# Nanobody design against the transcriptional antiterminator Rof

Target, Rof from Pseudomonadota: MTSTAAQYSPISCEFHDRLEDLATVRRPTQIHYRDADGLLQQRTETITDVYSLGGAEYLTLKTGETLRLDQLLEVDGEKLADY

Starting nanobody, numbered sequentially along its chain: EVQLLESGGGEVQPGGSLRLSCAASGFTDPVFATSWYRQAPGKQREWVSVITYRGNINYAESVKGRFTISRDNAKNTLYLQMSSLRAEDTAVYYCVRTVAKNIGGVPTVVKYWGQGTLVTVKP

Co-folded model of the target and the binder:
């Protein structure tokens, strides 16, 4: 059993565009995600960038903390599963 | 095989300056960010500063205007110039590198930490 997600599963283009908008406006945003240990986390963070790198997509927070986009469950009140 | 080696810590008087260095070696994976964190005795570890993949720089509010992060990509070295040091800056300072590592064909975000270098600001 791995604590990180298996292969990367791209998120919807609509949600990806929303993340890029948030990275542009850079306001504190509620995020809910699964961390590397598989634990559910809920934090208020500022998204500063979204990257495609090495066959996967990532976001970077103000602190440089980085999440693979398919770790996300909910961002800014919007659930990834609804897209 | 990968290594982050901090140096430049020491004792300094209030108002003084120090320059921390972090030499990175053995890294072959793409880098998302290079960062400084610190941990004061009895306190939680806190973020200090970052340079991201695209070169964006951010600082914790407590150090903004006093600390400057920079890097030398040719030397694969991260720096933290600290000025106007205060007693509350006393901590072990850690260099952190966040990378995209391919583990068994799965792209994974991995953080590597140095051993830390102690900065003591005398009362």
């Amino acid at each position: 059993m791995t604590s990180t997600a298996a292969q990367y599963s791209p998120i919807s283009c609509e949600f990806h565009d929303r993340l890029e908008d948030l990275a542009t406006v850079r306001r504190p945003t509620q995020i809910h995600y699964r961390d590397a240990d598989g634990l559910l986390q809920q934090r208020t963070e500022t998204i500063t960038d979204v990257y495609s790198l090495g066959g996967a997509e990532y976001l970077t927070l103000k602190t440089g903390e980085t999440l693979r986009l398919d770790q996300l469950l909910e961002v800014d009140g919007e659930k990834l599963a609804d897209y | 095989e990968v290594q982050l080696l901090e140096s430049g810590g020491g004792e300094v008087q209030p108002g003084g300056s120090l320059r921390l260095s972090c030499a990175a070696s053995g890294f072959t994976d793409p880098v998302f960010a290079t960062s400084w964190y610190r941990q004061a005795p009895g306190k939680q570890r806190e973020w200090v500063s970052v340079i991201t993949y695209r070169g964006n720089i951010n600082y914790a509010e407590s150090v903004k205007g006093r600390f400057t992060i920079s890097r030398d990509n040719a030397k694969n070295t991260l720096y933290l110039q600290m000025s106007s040091l205060r007693a509350e800056d006393t901590a072990v300072y850690y260099c952190v590198r966040t990378v995209a590592k391919n583990i068994g064909g799965v792209p994974t975000v991995v953080k590597y930490w140095g051993q830390g270098t102690l900065v003591t600001v005398k009362p």

All structures and binding outcomes were computed, and none were measured.

## Trial 1: F32Y/V106L

In the starting binder, CDR1 Phe32 lay against target Tyr51, Leu53, Tyr58 and Thr66, and CDR3 Val106 touched target Ala6 and Gln7. The paired swaps were strongly disfavored by the calculation. No reliable pose emerged. The added hydroxyl may have crowded position 32, but neither swap was tested alone.

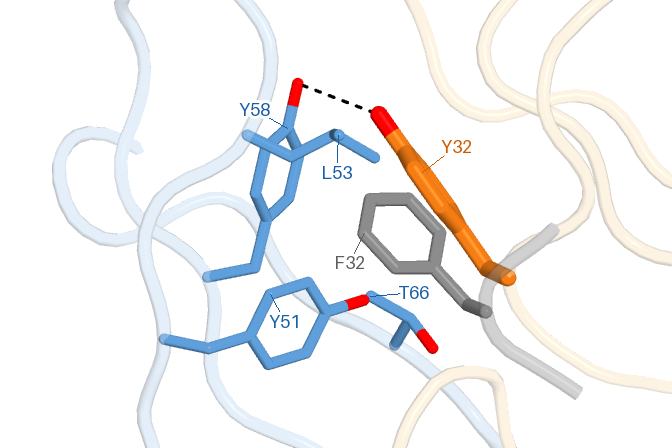
F32Y beside target Tyr51, Leu53, Tyr58 and Thr66, with the old side chain gray, the new one orange and target residues blue. These views use one predicted model apiece and draw its polar contacts as dashes; the text follows the consensus of the predictions, so the two can differ.

## Trial 2: A100E/T108N

CDR3 Ala100 grazed target Leu53 and Tyr58, and binder Thr108 brushed the same tyrosine. Predicted affinity was essentially unchanged, and the swaps were dropped. Glu100 met target Leu53 and hydrogen-bonded to Tyr58, while Asn108 skimmed target Thr4. Losses elsewhere, including binder Arg54's hydrogen bond to the target Val50 backbone, may have offset these gains.

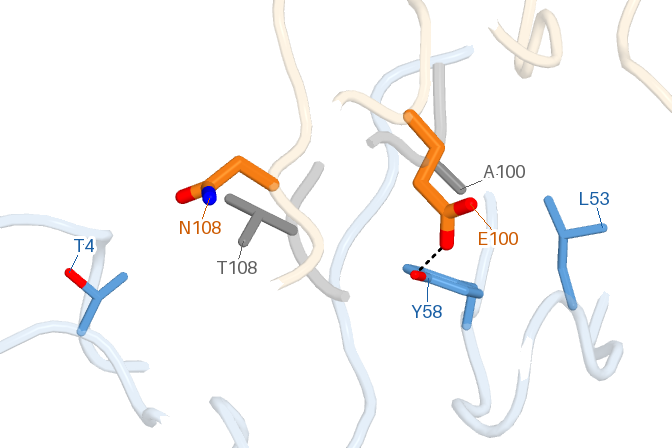
A100E/T108N with target Thr4, Leu53 and Tyr58.

## Trial 3: V50N/V106I

CDR2 Val50 rested on target Thr63, and binder Val106 on target Ala6 and Gln7. The variant was expected to be a much weaker binder. Its placement was uncertain, leaving no contacts to interpret. Burying a polar amide at position 50 could have been costly, though V106I may have contributed.

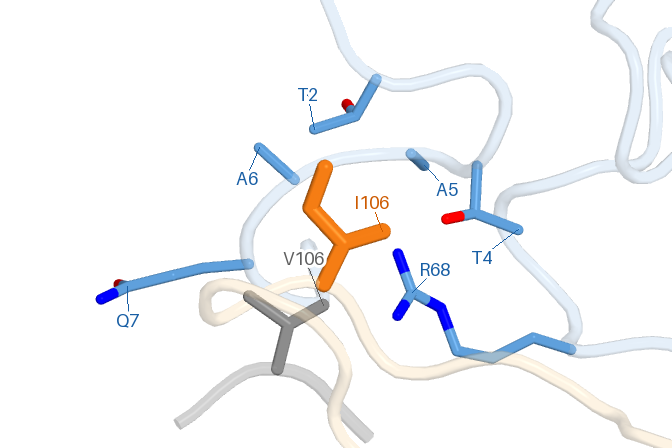
V106I laid onto the earlier design's pose, near target Ala6, Gln7 and Arg68.

## Trial 4: F32W

Binder Phe32, which contacted target Tyr51, Leu53, Tyr58 and Thr66, became tryptophan. Predicted affinity decreased sharply. The nanobody could not be placed with confidence, suggesting that this site had no room for a larger ring.

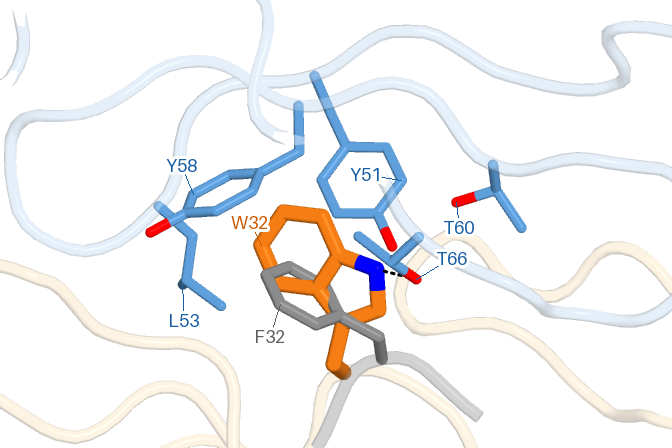
F32W among target Tyr51, Leu53, Tyr58, Thr60 and Thr66.

## Trial 5: F32L

Leucine replaced binder Phe32 at the same patch of target Tyr51, Leu53, Tyr58 and Thr66. This variant was predicted to bind more tightly and became the working design. Leu32 kept only target Tyr58 and Thr66, but binder Val50, Thr52 and Tyr53 gained contacts with target Gly64, Thr60 and Leu53, respectively. A smaller hydrophobic side chain probably let CDR2 settle closer, outweighing losses such as binder Arg54's backbone hydrogen bond to target Val50.

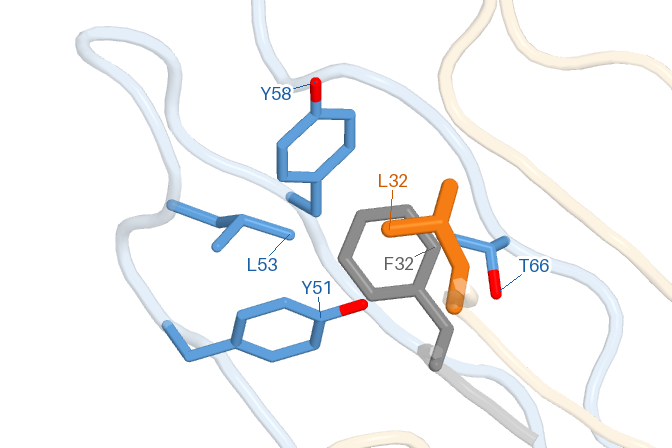
F32L with target Tyr51, Leu53, Tyr58 and Thr66.

## Trial 6: D29E/V109I

CDR1 Asp29 had no lasting partner, while CDR3 Val109 sat against target Tyr58 and Thr66. The calculation showed no preference, so the working design stood. Glu29 remained unengaged, and Ile109 additionally reached target Leu67 and Arg68, with no evident benefit.

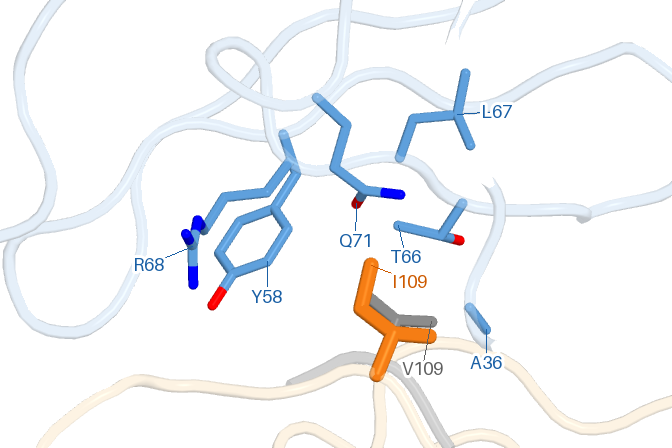
V109I near target Tyr58, Thr66, Leu67 and Arg68.

## Trial 7: A33S/S35D

In CDR1, Ala33 lay on target Gly64 and Ser35 lightly touched target Thr63. Together, the swaps were predicted to destabilize the complex. Both new residues made only glancing contacts. Binder Asn56 gained a hydrogen bond to target Asp49, but binder Val50 and Asn58 lost their hold on target Thr63 and Lys62. Added polarity and charge probably suited this closely approached loop poorly.

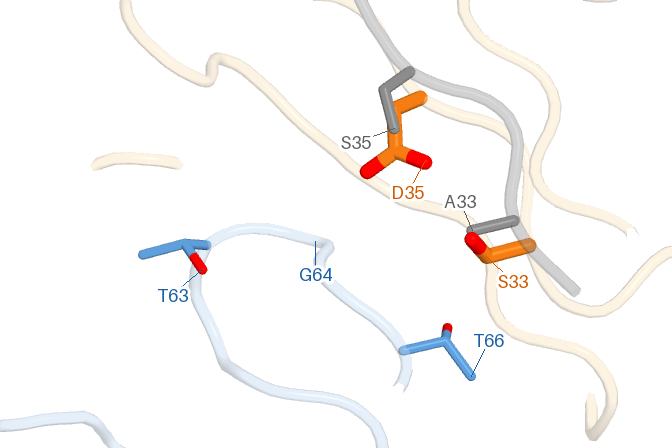
A33S/S35D beside target Thr63, Gly64 and Thr66.

## Trial 8: D29E/A100V

Binder Asp29 made no persistent contact, and Ala100 only just reached target Tyr58. Predicted affinity stayed level, and neither swap was kept. Glu29 found no partner. Val100 pressed against target Tyr58 while binder Leu32 lost that ring, so one contact may simply have replaced another.

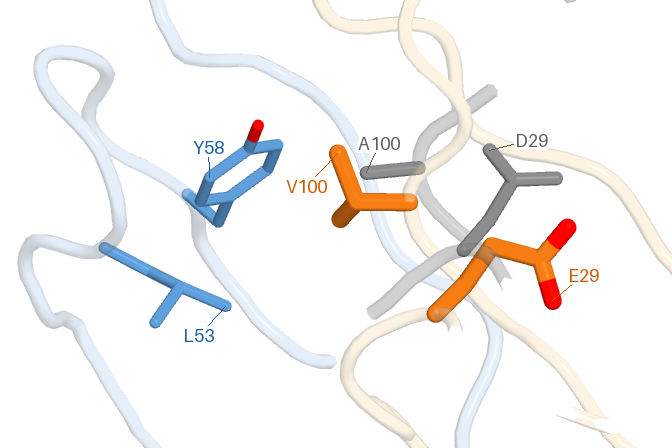
D29E/A100V with target Leu53 and Tyr58.

## Trial 9: V109I

Binder Val109, next to target Tyr58 and Thr66, was now changed alone. The variant was expected to bind about equally well and was set aside. Ile109 again extended to target Leu67 and Arg68, with small contact shifts elsewhere. The extra methyl group seemed tolerated without adding much.

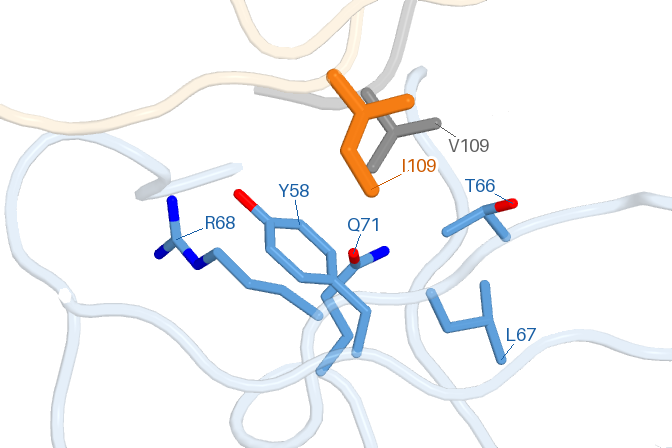
V109I among target Tyr58, Thr66, Leu67, Arg68 and Gln71.

## Trial 10: T98Y

CDR3 Thr98 made only marginal contact with target Thr66. With tyrosine there, predicted affinity increased, and T98Y joined F32L in the working design. The ring lay against target Gly64 and Glu65. Binder Ser35 gained a hydrogen bond to the target Thr63 backbone, and binder Lys111 a salt bridge with target Asp37. The larger side chain likely filled a gap and steadied its neighbors.

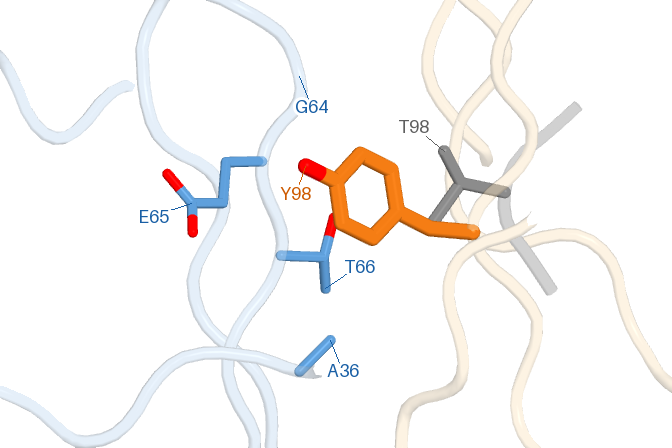
T98Y near target Ala36, Gly64, Glu65 and Thr66.

## Trial 11: T52R/G105E

CDR2 Thr52 contacted target Thr60, and CDR3 Gly105 brushed target Thr4 and Ala5. The calculation heavily disfavored the pair. No dependable binding pose was found. Arginine may have been too bulky near target Lys62, or CDR3 may have needed glycine's flexibility.

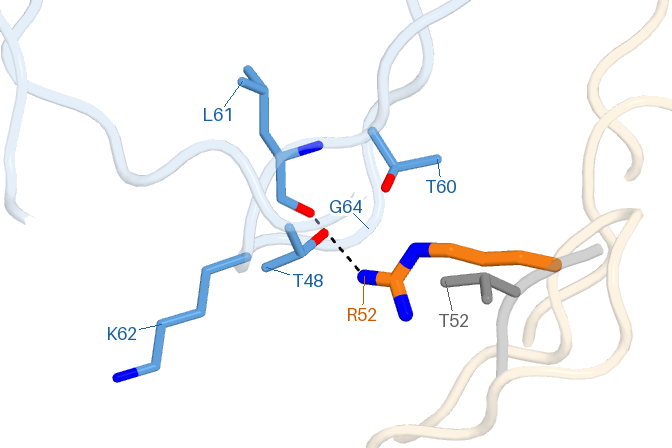
T52R with target Thr48, Thr60 and Lys62.

## Trial 12: N102E

CDR3 Asn102 had no consistent contact with the target. The swap left predicted affinity about where it was and was not retained. Glu102 was equally unengaged, probably leaving its charge in solvent.

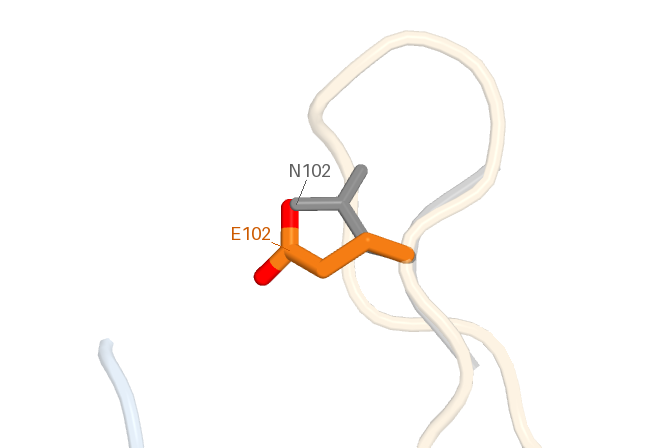
N102E, with no target residue close enough to be drawn.

## Trial 13: V50N/Y98Q

Binder Val50 touched target Thr63 and Gly64, and binder Tyr98 covered target Gly64 and Glu65. The variant was predicted to bind far more weakly. Asn50 only grazed the target. Gln98 hydrogen-bonded to target Thr66, and some contacts appeared elsewhere, but binder Ser35 and Trp47 lost their hydrogen bonds to the target Thr63 backbone, and binder Ala33 left target Gly64. The amides probably loosened the fit around this loop. V50N had now featured in two steep predicted declines, though never alone.

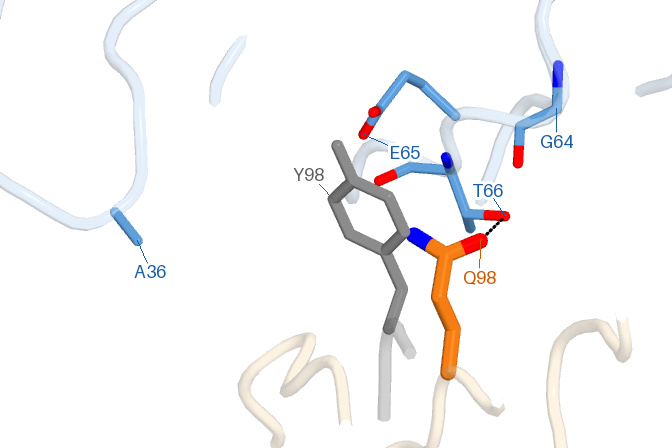
Y98Q beside target Ala36, Gly64, Glu65 and Thr66.

## Trial 14: T52N/N58F

In CDR2, Thr52 rested on target Thr60, while Asn58 touched target Lys62 and hydrogen-bonded to its backbone. The swaps were predicted to stabilize the complex, and both entered the working design. Asn52 only skimmed target Thr48 and Thr60. Phe58 gave up the hydrogen bond but lay against target Thr48 and Lys62. Binder Leu32 regained target Tyr51, while binder Arg54 left that ring and recovered its bond to the target Val50 backbone. Aromatic contact with the lysine's hydrocarbon stem plausibly helped, although neither swap was isolated.

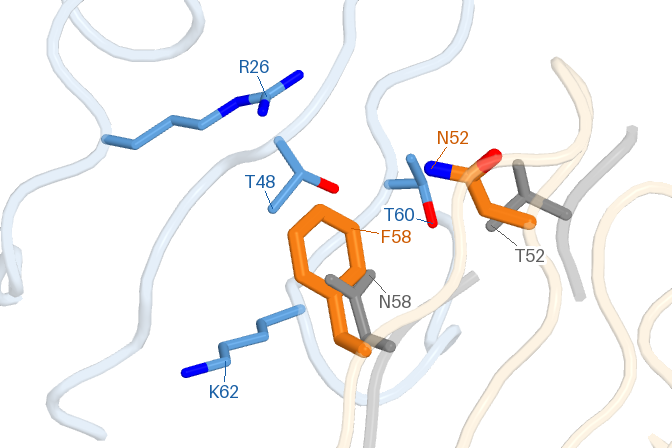
T52N/N58F with target Arg26, Thr48, Thr60 and Lys62.

## Trial 15: Y59S

CDR2 Tyr59 had only a faint contact with target Lys62. Serine was neither favored nor disfavored by the calculation, and tyrosine stayed. Ser59 was just as peripheral, suggesting that the ring contributed little to the interface.

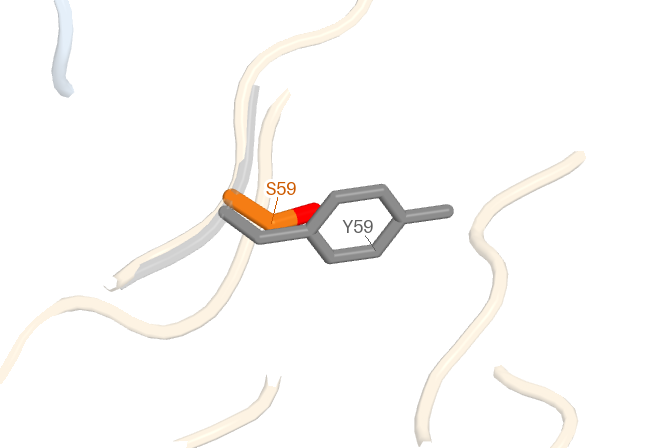
Y59S, with no target residue near enough to appear.

## Trial 16: Y98L

Binder Tyr98, lying across target Gly64 and Glu65, became leucine. The result was expected to be a weaker binder. Leu98 touched target Glu65 and Thr66 instead. The binder lost Ser35's hydrogen bond, Lys111's salt bridge and Leu32's contact with target Tyr58. Hydrophobicity alone apparently could not replace tyrosine's reach and flat shape.

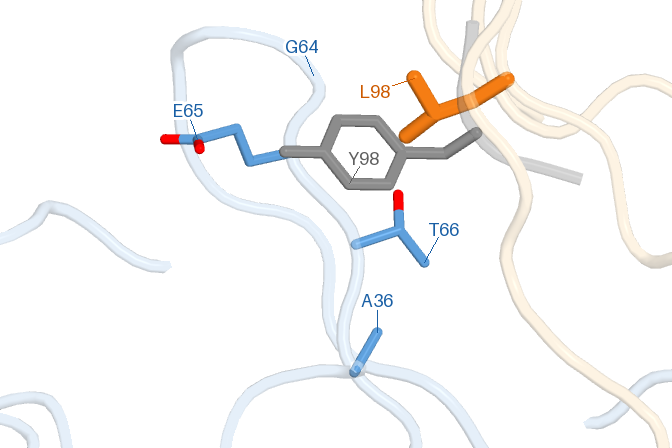
Y98L near target Ala36, Gly64, Glu65 and Thr66.

## Trial 17: P107R

CDR3 Pro107 formed a backbone hydrogen bond with target Arg68. Predicted affinity decreased greatly with the swap. Arg107 kept that bond, and binder Val106 lost target Ala6, too small a change to explain the outcome. Loss of proline's rigidity or repulsion from target Arg68 may have been responsible.

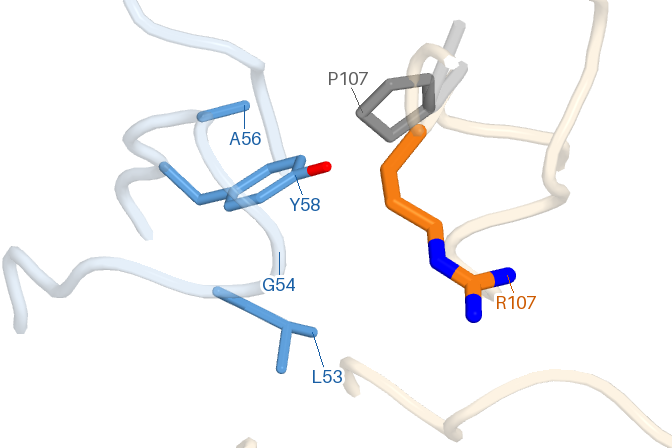
P107R with target Leu53, Gly54, Ala56 and Tyr58.

## Final design

The best design carried F32L/T52N/N58F/T98Y and was predicted to bind far more tightly than the start, with a confidently modelled interface.

Final sequence: EVQLLESGGGEVQPGGSLRLSCAASGFTDPVLATSWYRQAPGKQREWVSVINYRGNIFYAESVKGRFTISRDNAKNTLYLQMSSLRAEDTAVYYCVRYVAKNIGGVPTVVKYWGQGTLVTVKP

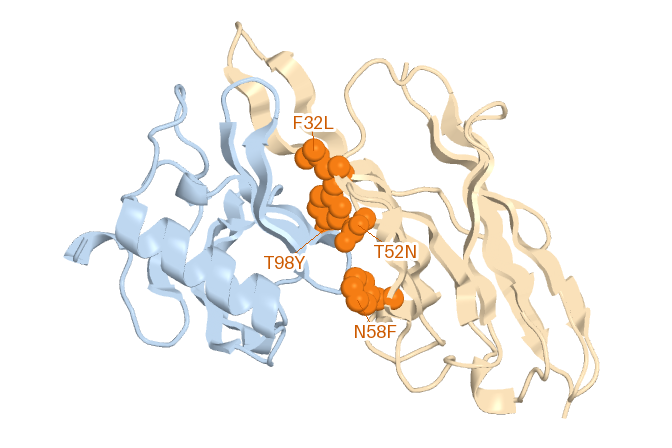
The final complex, with the target pale blue, the binder pale orange and side chains that differ from the start as orange spheres.

## What the predictions favored

The predictions favored a close fit around the target's Lys62 to Glu65 stretch. On the binder, this came from tyrosine at 98, small Ala33, hydrophobic Val50, Phe58 (introduced with Asn52), and hydrogen bonds from Ser35 and Trp47 to the target Thr63 backbone.

At the target's Tyr51, Leu53 and Tyr58 patch, they favored leucine over an aromatic ring at binder position 32, alongside Tyr53 and either valine or isoleucine at 109. Binder Arg54 and Lys111 supplied positive charges for target Asp49 and Asp37, though neither was varied.

The calculation argued against tryptophan at binder position 32, leucine at 98 and arginine in place of Pro107. On the less certain evidence of paired swaps, it also disfavored added polarity or charge at 33, 35 and 50, and the T52R/G105E combination. Extra contacts at 100 and 109 and peripheral swaps at 29, 59 and 102 brought no predicted gain.